Target, a GyrI-like small molecule binding domain-containing protein from Bacillota: MPSDWEEKKIPASTWAVFESVGAMPDAIPKTWDRIFSEWFPSTGYEHADGPELEVYSTKGDTSSEDYRCEVWIPIVKK

Starting nanobody, numbered sequentially along the chain: QVKLQQSGGGLVQPGGSLRLSCAASESVFNIIGIGWYRQAPGNQRELVATILNGWVKIYADSVKGRFTISRDNAKNTVYLQMNNLEPGDTAVYYCNLEQEIGPDDSEDYWGQGTQVTVSS

Co-folded model of the target and the binder:
């Protein structure tokens, strides 16, 4: 194995993108709960400086159980 | 042993699009991450995009909004849709699958690499 295969670089600016699925308004808070109660505690990443983003589709029915949107969180490796 | 077969890549003009594919030879359990790294000459392999723990997508800021990672579980295949390509995206792109093999222990599998060149 080449020695350069032993390192993987995480860029200084990195984003975690979490998909929220379900009808609004309830889907977003459930997604936030999962992010902070499940993902951050179980991962080697932490919240970086900077704002979180919620990215909503202008297409689709927000009352649908299939409605999808995204939560974007800036992250850094612990 | 899992083999990762990459396809896609090539030469494209700035502003163009490419789609990379990476097919695993079999289903893999306990995947920590599956996605893409890239390496330009003189640099370390750096993260482009990966899917962590089956549901979280991670993107380098440099590709945010231009690249989209996706997975087809039925085909054991991960895709990277690359739009609005720039000369700075020129690199060898490697598929990576990181598998958990014990507490605080993991194993990396790498595809063979595919060259992406963005030049007029």
């Amino acid at each position: 194995m080449p020695s350069d295969w032993e390192e993987k670089k995480i860029p200084a600016s990195t984003w975690a993108v979490f998909e929220s699925v379900g009808a609004m308004p309830d889907a977003i808070p459930k997604t936030w709960d999962r992010i902070f109660s499940e993902w951050f505690p179980s991962t080697g990443y932490e919240h970086a400086d900077g704002p979180e983003l919620e990215v909503y589709s202008t297409k689709g029915d927000t009352s649908s159980e299939d409605y999808r949107c995204e939560v974007w969180i800036p992250i850094v490796k612990k | 042993q899992v083999k990762l077969q990459q396809s896609g890549g090539g030469l494209v003009q700035p502003g163009g699009s490419l789609r990379l594919s990476c097919a695993a030879s079999e289903s893999v359990f306990n995947i920590i991450g599956i996605g893409w790294y890239r390496q330009a000459p003189g640099n370390q392999r750096e993260l482009v995009a990966t899917i962590l723990n089956g549901w979280v997508k991670i993107y380098a800021d440099s590709v945010k909004g231009r690249f989209t990672i996706s997975r087809d579980n039925a085909k054991n295949t991960v895709y990277l849709q690359m739009n609005n390509l720039e000369p700075g995206d020129t690199a060898v792109y490697y598929c990576n699958l990181e598998q958990e093999i014990g507490p605080d222990d993991s194993e990396d599998y790498w595809g063979q690499g595919t060259q992406v060149t963005v030049s007029s």

All structures and binding changes here are computed predictions, not measurements.

## Mutant 1

N53Q, K57L and Y59F alter CDR2. N53 grazes target W39, while K57 and Y59 form backbone hydrogen bonds with target V17 and W15, respectively. Predicted call: no real difference, so the starting design remains the incumbent. Q53 hydrogen-bonds to target W39. Both backbone bonds survive, probably because they need no particular side chain.

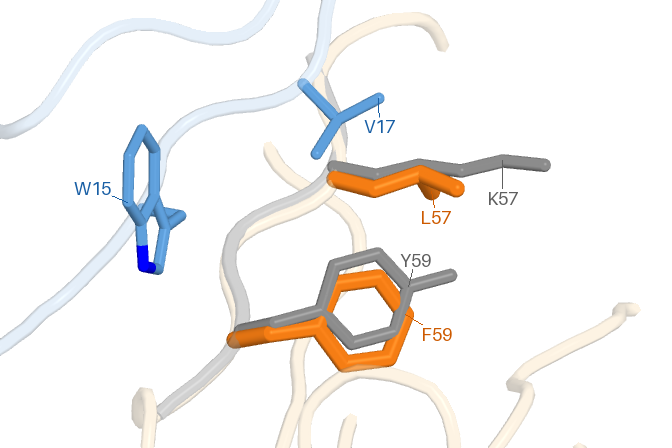
Y59F and K57L beside target W15 and V17, with old side chains gray, new ones orange and target residues blue. Each close-up shows one of several predicted models, with close polar atoms joined by dashes; a bond that most other predictions lack is treated as absent in the text.

## Mutant 2

V56Y replaces a CDR2 valine resting against target F18 and W39, and E98W removes a CDR3 salt bridge to target K8. The variant shows far poorer predicted binding. It cannot be placed reliably on the target. Crowding at the aromatic patch, the lost charge pair, or both could be responsible.

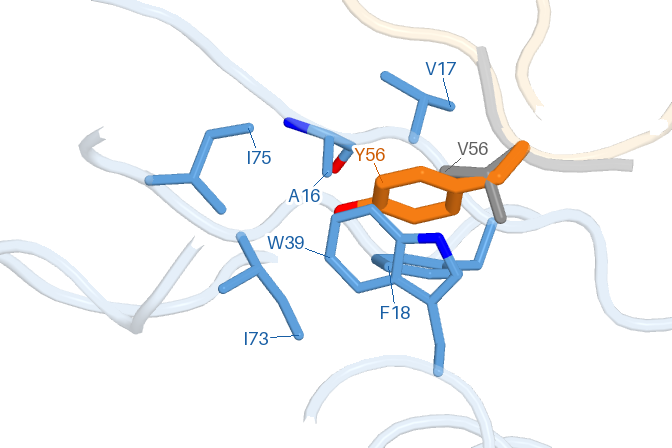
V56Y overlaid on the incumbent's pose, near target F18 and W39.

## Mutant 3

L52F, K57E and Y59N change a leucine touching target Y45 and the residues paired with target V17 and W15. For predicted binding, the set is very harmful. No dependable pose emerges. Asparagine may cover target V17 less well than the tyrosine ring, but the edits cannot be separated.

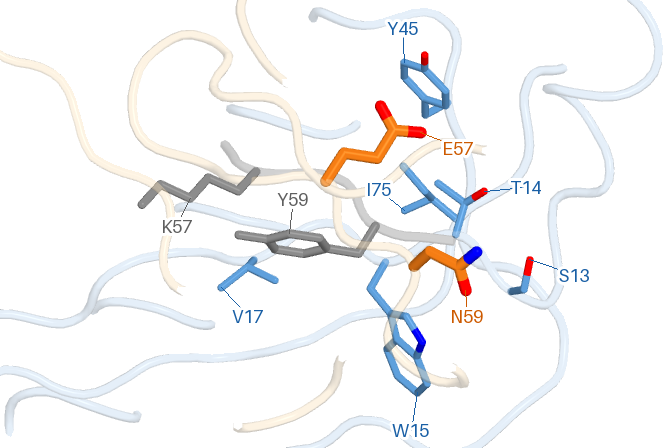
K57E and Y59N near target W15 and V17.

## Mutant 4

V56G strips the side chain facing target F18 and W39, and I58Y enlarges one nestled among target A16, W39 and I75. Predicted call: far worse. The binding mode becomes uncertain. Glycine may leave a cavity and loosen the strand, while tyrosine may overfill its site.

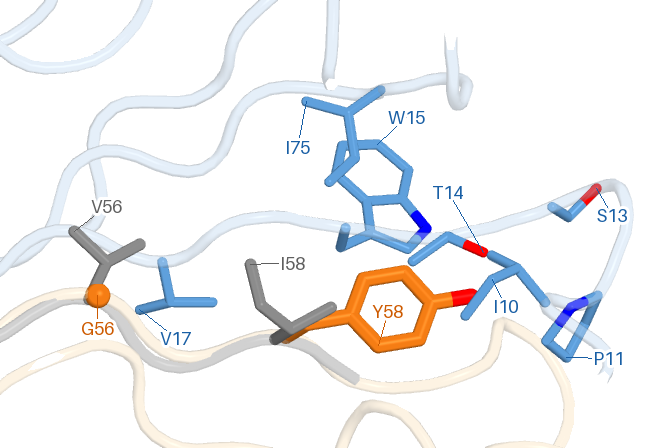
I58Y and V56G overlaid on the incumbent's pose, near target W15, V17 and I75.

## Mutant 5

N53A trims the residue brushing target W39, and K57R lengthens the one backbone-paired with target V17. The variant shows essentially unchanged predicted binding and is not kept. A53 makes no lasting contact, and R57 retains the backbone bond. Neither original side chain appears essential.

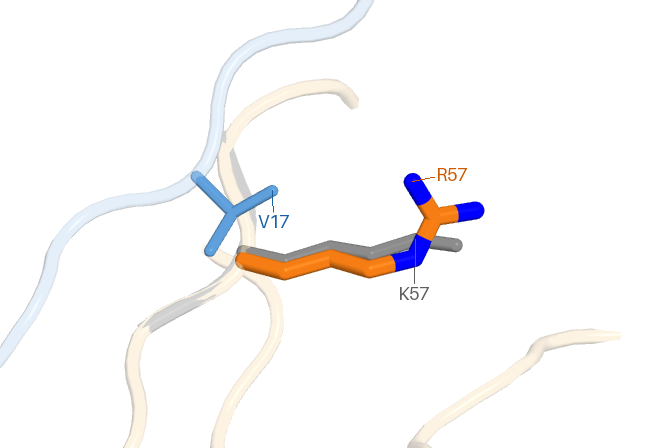
K57R beside target V17.

## Mutant 6

I58L reshapes the side chain against target A16, W39 and I75, and P103V changes a CDR3 residue with no stable contact. For predicted binding, the pair is highly beneficial and gives a new incumbent. L58 trades target W39 for Y45, binder L47 gains target P11, and binder Y59 gains target W72. V103 stays off the target. Leucine's branching may seat the strand better, though an indirect effect of losing proline is possible.

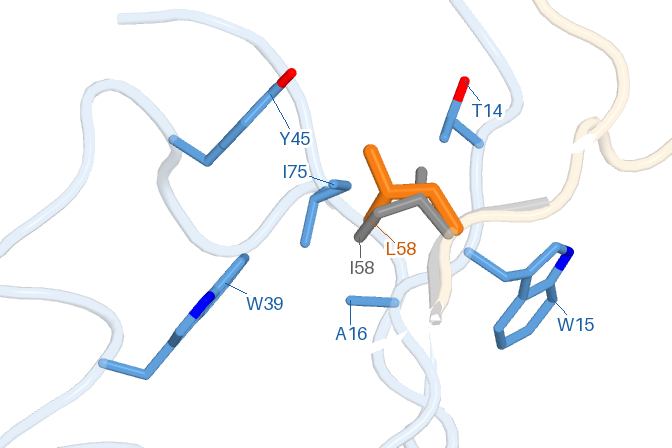
I58L among target A16, W39, Y45 and I75.

## Mutant 7

G33S in CDR1 and G102S in CDR3 replace glycines lacking steady contacts, and K57Y changes the backbone partner of target V17. Predicted call: worse. Y57 keeps that bond but adds nothing, the serines make no contact, and binder L58 loses target Y45. Replacing glycines may shift the loops, but the cause is unclear.

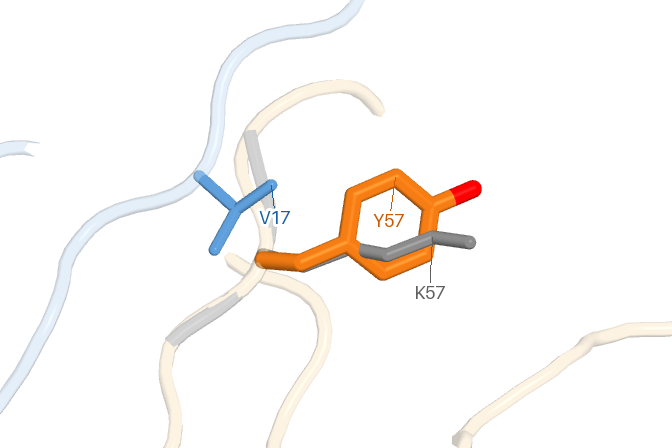
K57Y beside target V17.

## Mutant 8

V56F enlarges the residue on target F18 and W39, and Y59L removes a ring lying against target V17 and W72. The variant shows poorer predicted binding. F56 keeps valine's partners, L59 gives up target V17, and binder L58 loses target I75. The bulkier phenylalanine may nudge its neighbor out of place.

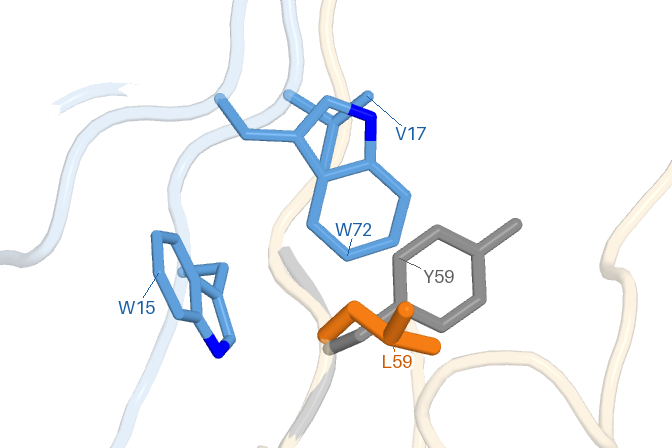
Y59L near target W15, V17 and W72.

## Mutant 9

V56T puts a hydroxyl where valine meets target F18 and W39, and L58Y replaces the leucine on target A16, Y45 and I75. For predicted binding, the pair is very harmful. The complex has no trustworthy arrangement. Threonine is close to valine in shape, so its polarity or tyrosine's bulk is the likelier problem.

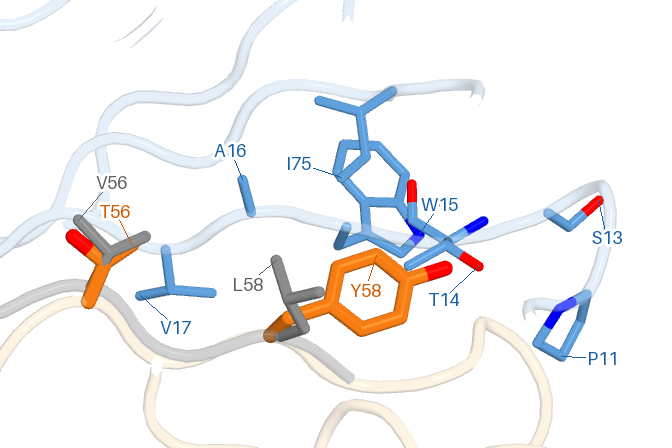
L58Y and V56T overlaid on the incumbent's pose, near target A16, V17 and I75.

## Mutant 10

Y59L again replaces the ring on target V17 and W72, now with S106T at a noncontacting CDR3 position. Predicted call: better, and both edits enter the incumbent. L59 keeps target W72 and the backbone bond to target W15. Binder L52 gains target W39 and binder W55 forms a backbone bond with target E19, although binder L47 loses target P11. CDR2 seems to settle more closely, which casts suspicion on V56F in mutant 8.

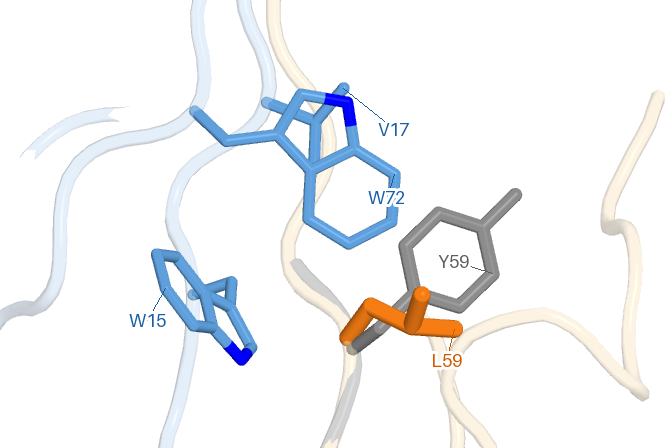
Y59L with target W15, V17 and W72.

## Mutant 11

K57L changes the partner of target V17, while N96D and D108Q alter a hydrogen bond and a salt bridge to target K8. The variant shows far poorer predicted binding. L57 adds side-chain contact with target V17 and D96 forms a salt bridge to target K8, which Q108 only skims. Binder L52 loses target W39, and binder W55 loses target E19 and I35. K57L was tolerated in mutant 1, so relocating the negative charge is the likelier cause.

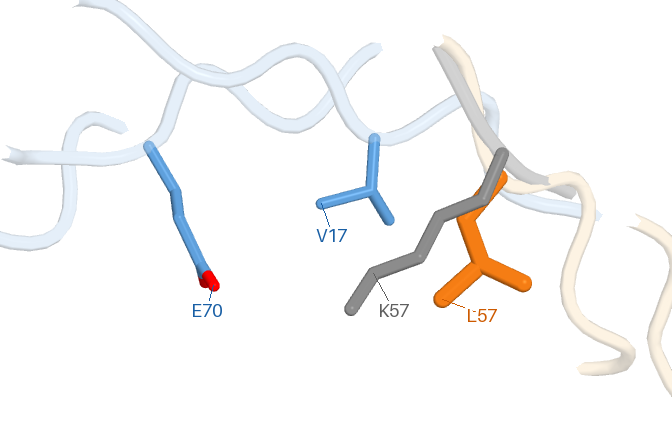
K57L near target V17 and E70.

## Mutant 12

V28I changes a noncontacting CDR1 residue, K57Y the partner of target V17, and L59Y the leucine on target W72. For predicted binding, the set is harmful. Y59 swaps target W72 for V17, and binder L47 regains target P11, but binder L58 loses target I75. Y57 keeps only its backbone bond. The result fits a preference for leucine at 59 without isolating it.

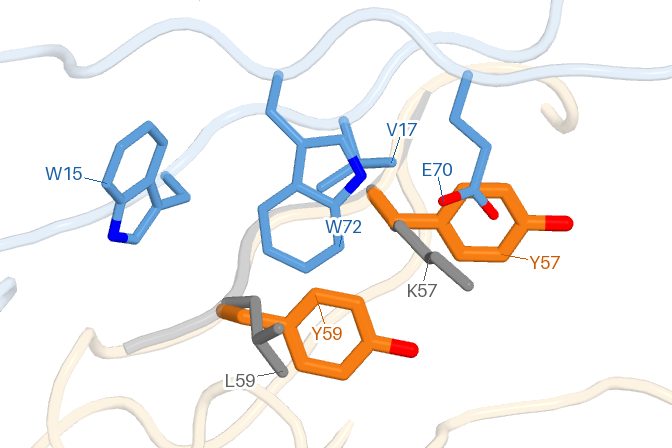
L59Y and K57Y near target W15, V17, E70 and W72.

## Mutant 13

V56I extends the valine on target F18 and W39, L59E charges the position against target W72, and E98G deletes a salt bridge to target K8. Predicted call: far worse. No reliable pose is found. Charge on a hydrophobic contact and the missing bridge are both plausible causes, so little can be concluded about isoleucine.

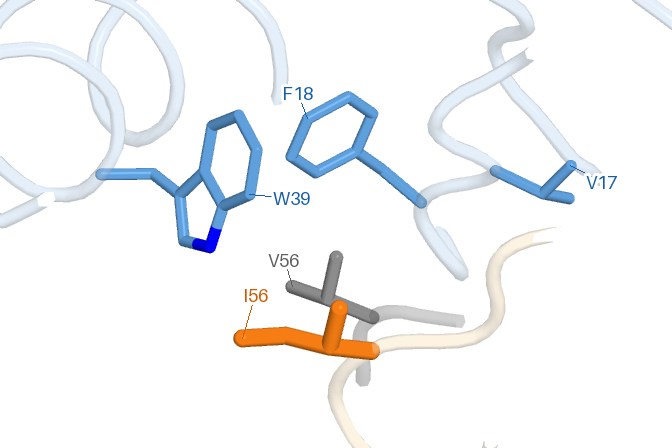
V56I overlaid on the incumbent's pose, near target V17, F18 and W39.

## Mutant 14

L52F and L59M replace leucines touching target W39 and W72, respectively, and D108S removes an acid paired with target K8. The variant shows far poorer predicted binding. F52 keeps target W39 and adds T43, M59 preserves leucine's contacts, and S108 disengages. The salt bridge is the evident loss, echoing mutant 11, though L52F also featured in mutant 3.

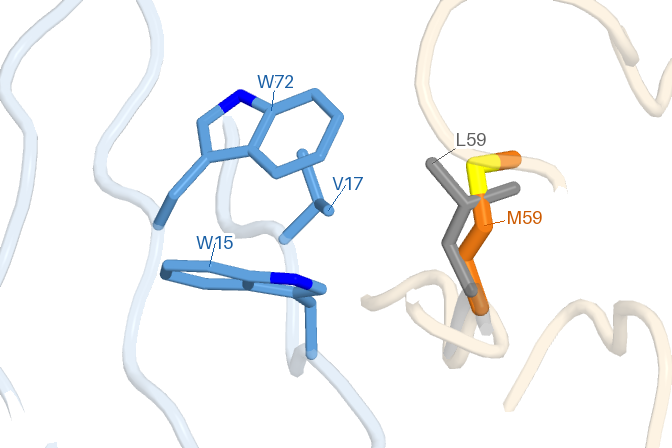
L59M near target W15, V17 and W72.

## Mutant 15

L58Y replaces the leucine among target A16, Y45 and I75, and N96Y replaces a hydrogen-bond partner of target K8. For predicted binding, the pair is very harmful. Placement is unresolved, as in every mutant with tyrosine at 58. That recurrence suggests a site too tight for the ring.

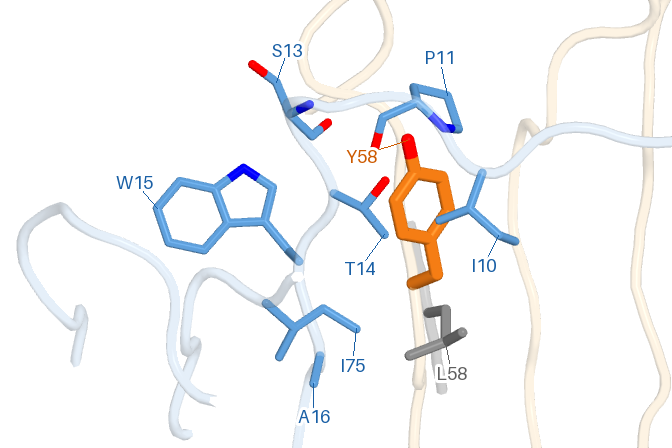
L58Y overlaid on the incumbent's pose, near target W15, A16 and I75.

## Mutant 16

G54L changes a CDR2 glycine grazing target E19, K57Y the partner of target V17, and Q99E a CDR3 residue without stable contacts. Predicted call: better, and all three edits are carried forward. Y57 now lays its side chain against target V17, L54 remains marginal, and E99 makes no contact. The added packing may help, but K57Y also appeared in poorer mutants, so context seems to matter.

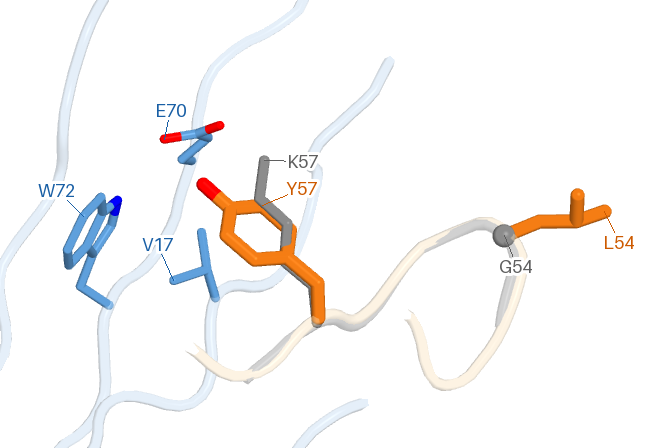
K57Y and G54L, with target V17, E70 and W72.

## Mutant 17

V56R brings charge to the position on target F18 and W39, and N96D acidifies a hydrogen-bond partner of target K8. The variant shows far poorer predicted binding. Its pose is uncertain. Arginine may be too long and polar for the patch, and D96 may repel binder E98 and D108.

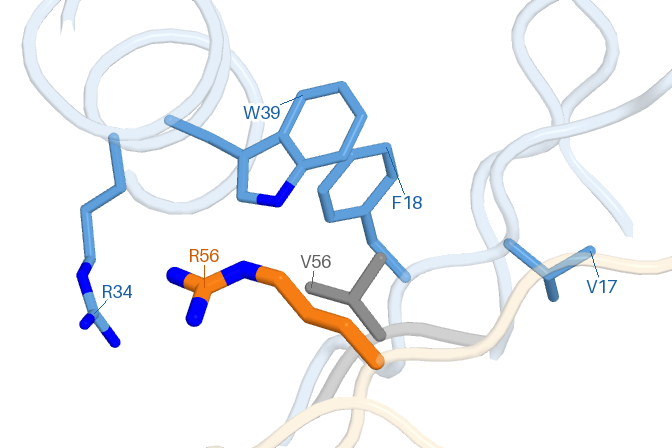
V56R near target F18, R34 and W39.

## Mutant 18

Y57R replaces the ring against target V17, and I101L changes a noncontacting CDR3 residue. For predicted binding, the pair is inconsequential, and the incumbent stays. R57 keeps the contacts with target V17 and adds a salt bridge to target E70. The cost of shedding water from those charges may offset the gain.

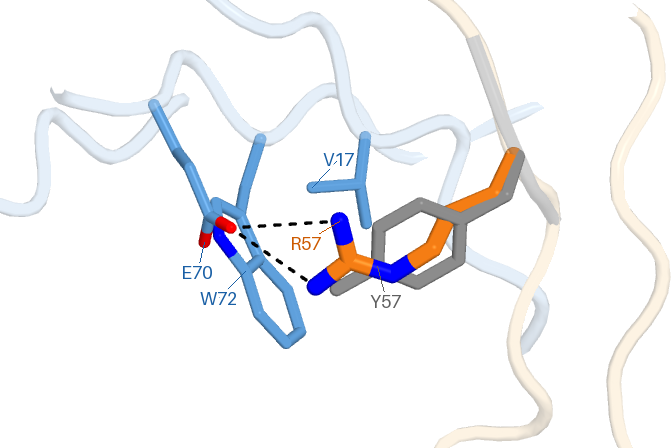
Y57R near target V17, E70 and W72.

## What the target favors

The best design is mutant 16, carrying G54L, K57Y, I58L, Y59L, Q99E, P103V and S106T. It is predicted to bind far better than the start, with a confidently modelled interface.

Final sequence: QVKLQQSGGGLVQPGGSLRLSCAASESVFNIIGIGWYRQAPGNQRELVATILNLWVYLLADSVKGRFTISRDNAKNTVYLQMNNLEPGDTAVYYCNLEEEIGVDDTEDYWGQGTQVTVSS

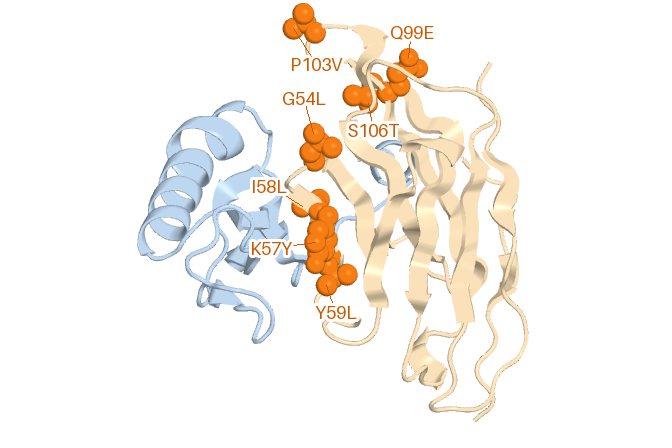
The whole final complex, with the target pale blue, the binder pale orange and side chains that differ from the start as orange spheres.

The predictions favor a binder that pairs backbone to backbone with the target: positions 55, 57, 59 and 61 with target E19, V17, W15 and S13, and framework positions 45 and 47 with target K9. Hydrophobic side chains support this pairing. Binder W55 covers target F18, R34, I35 and W39, with L52 also on target W39. The preferred fit is a compact valine at 56 against target F18 and W39, leucine at 58 against target A16, Y45 and I75, and leucine at 59 against target W72. Position 57 is more permissive, with tyrosine and arginine faring alike.

Around target K8, the predictions favor keeping binder N96 and the acids E98 and D108, alongside framework Y37 and W110. They disfavor disturbing that cluster, replacing V56, placing tyrosine at 58, or putting a small polar or acidic residue at 59. Since every mutant combines edits, these preferences are inferred from patterns across them.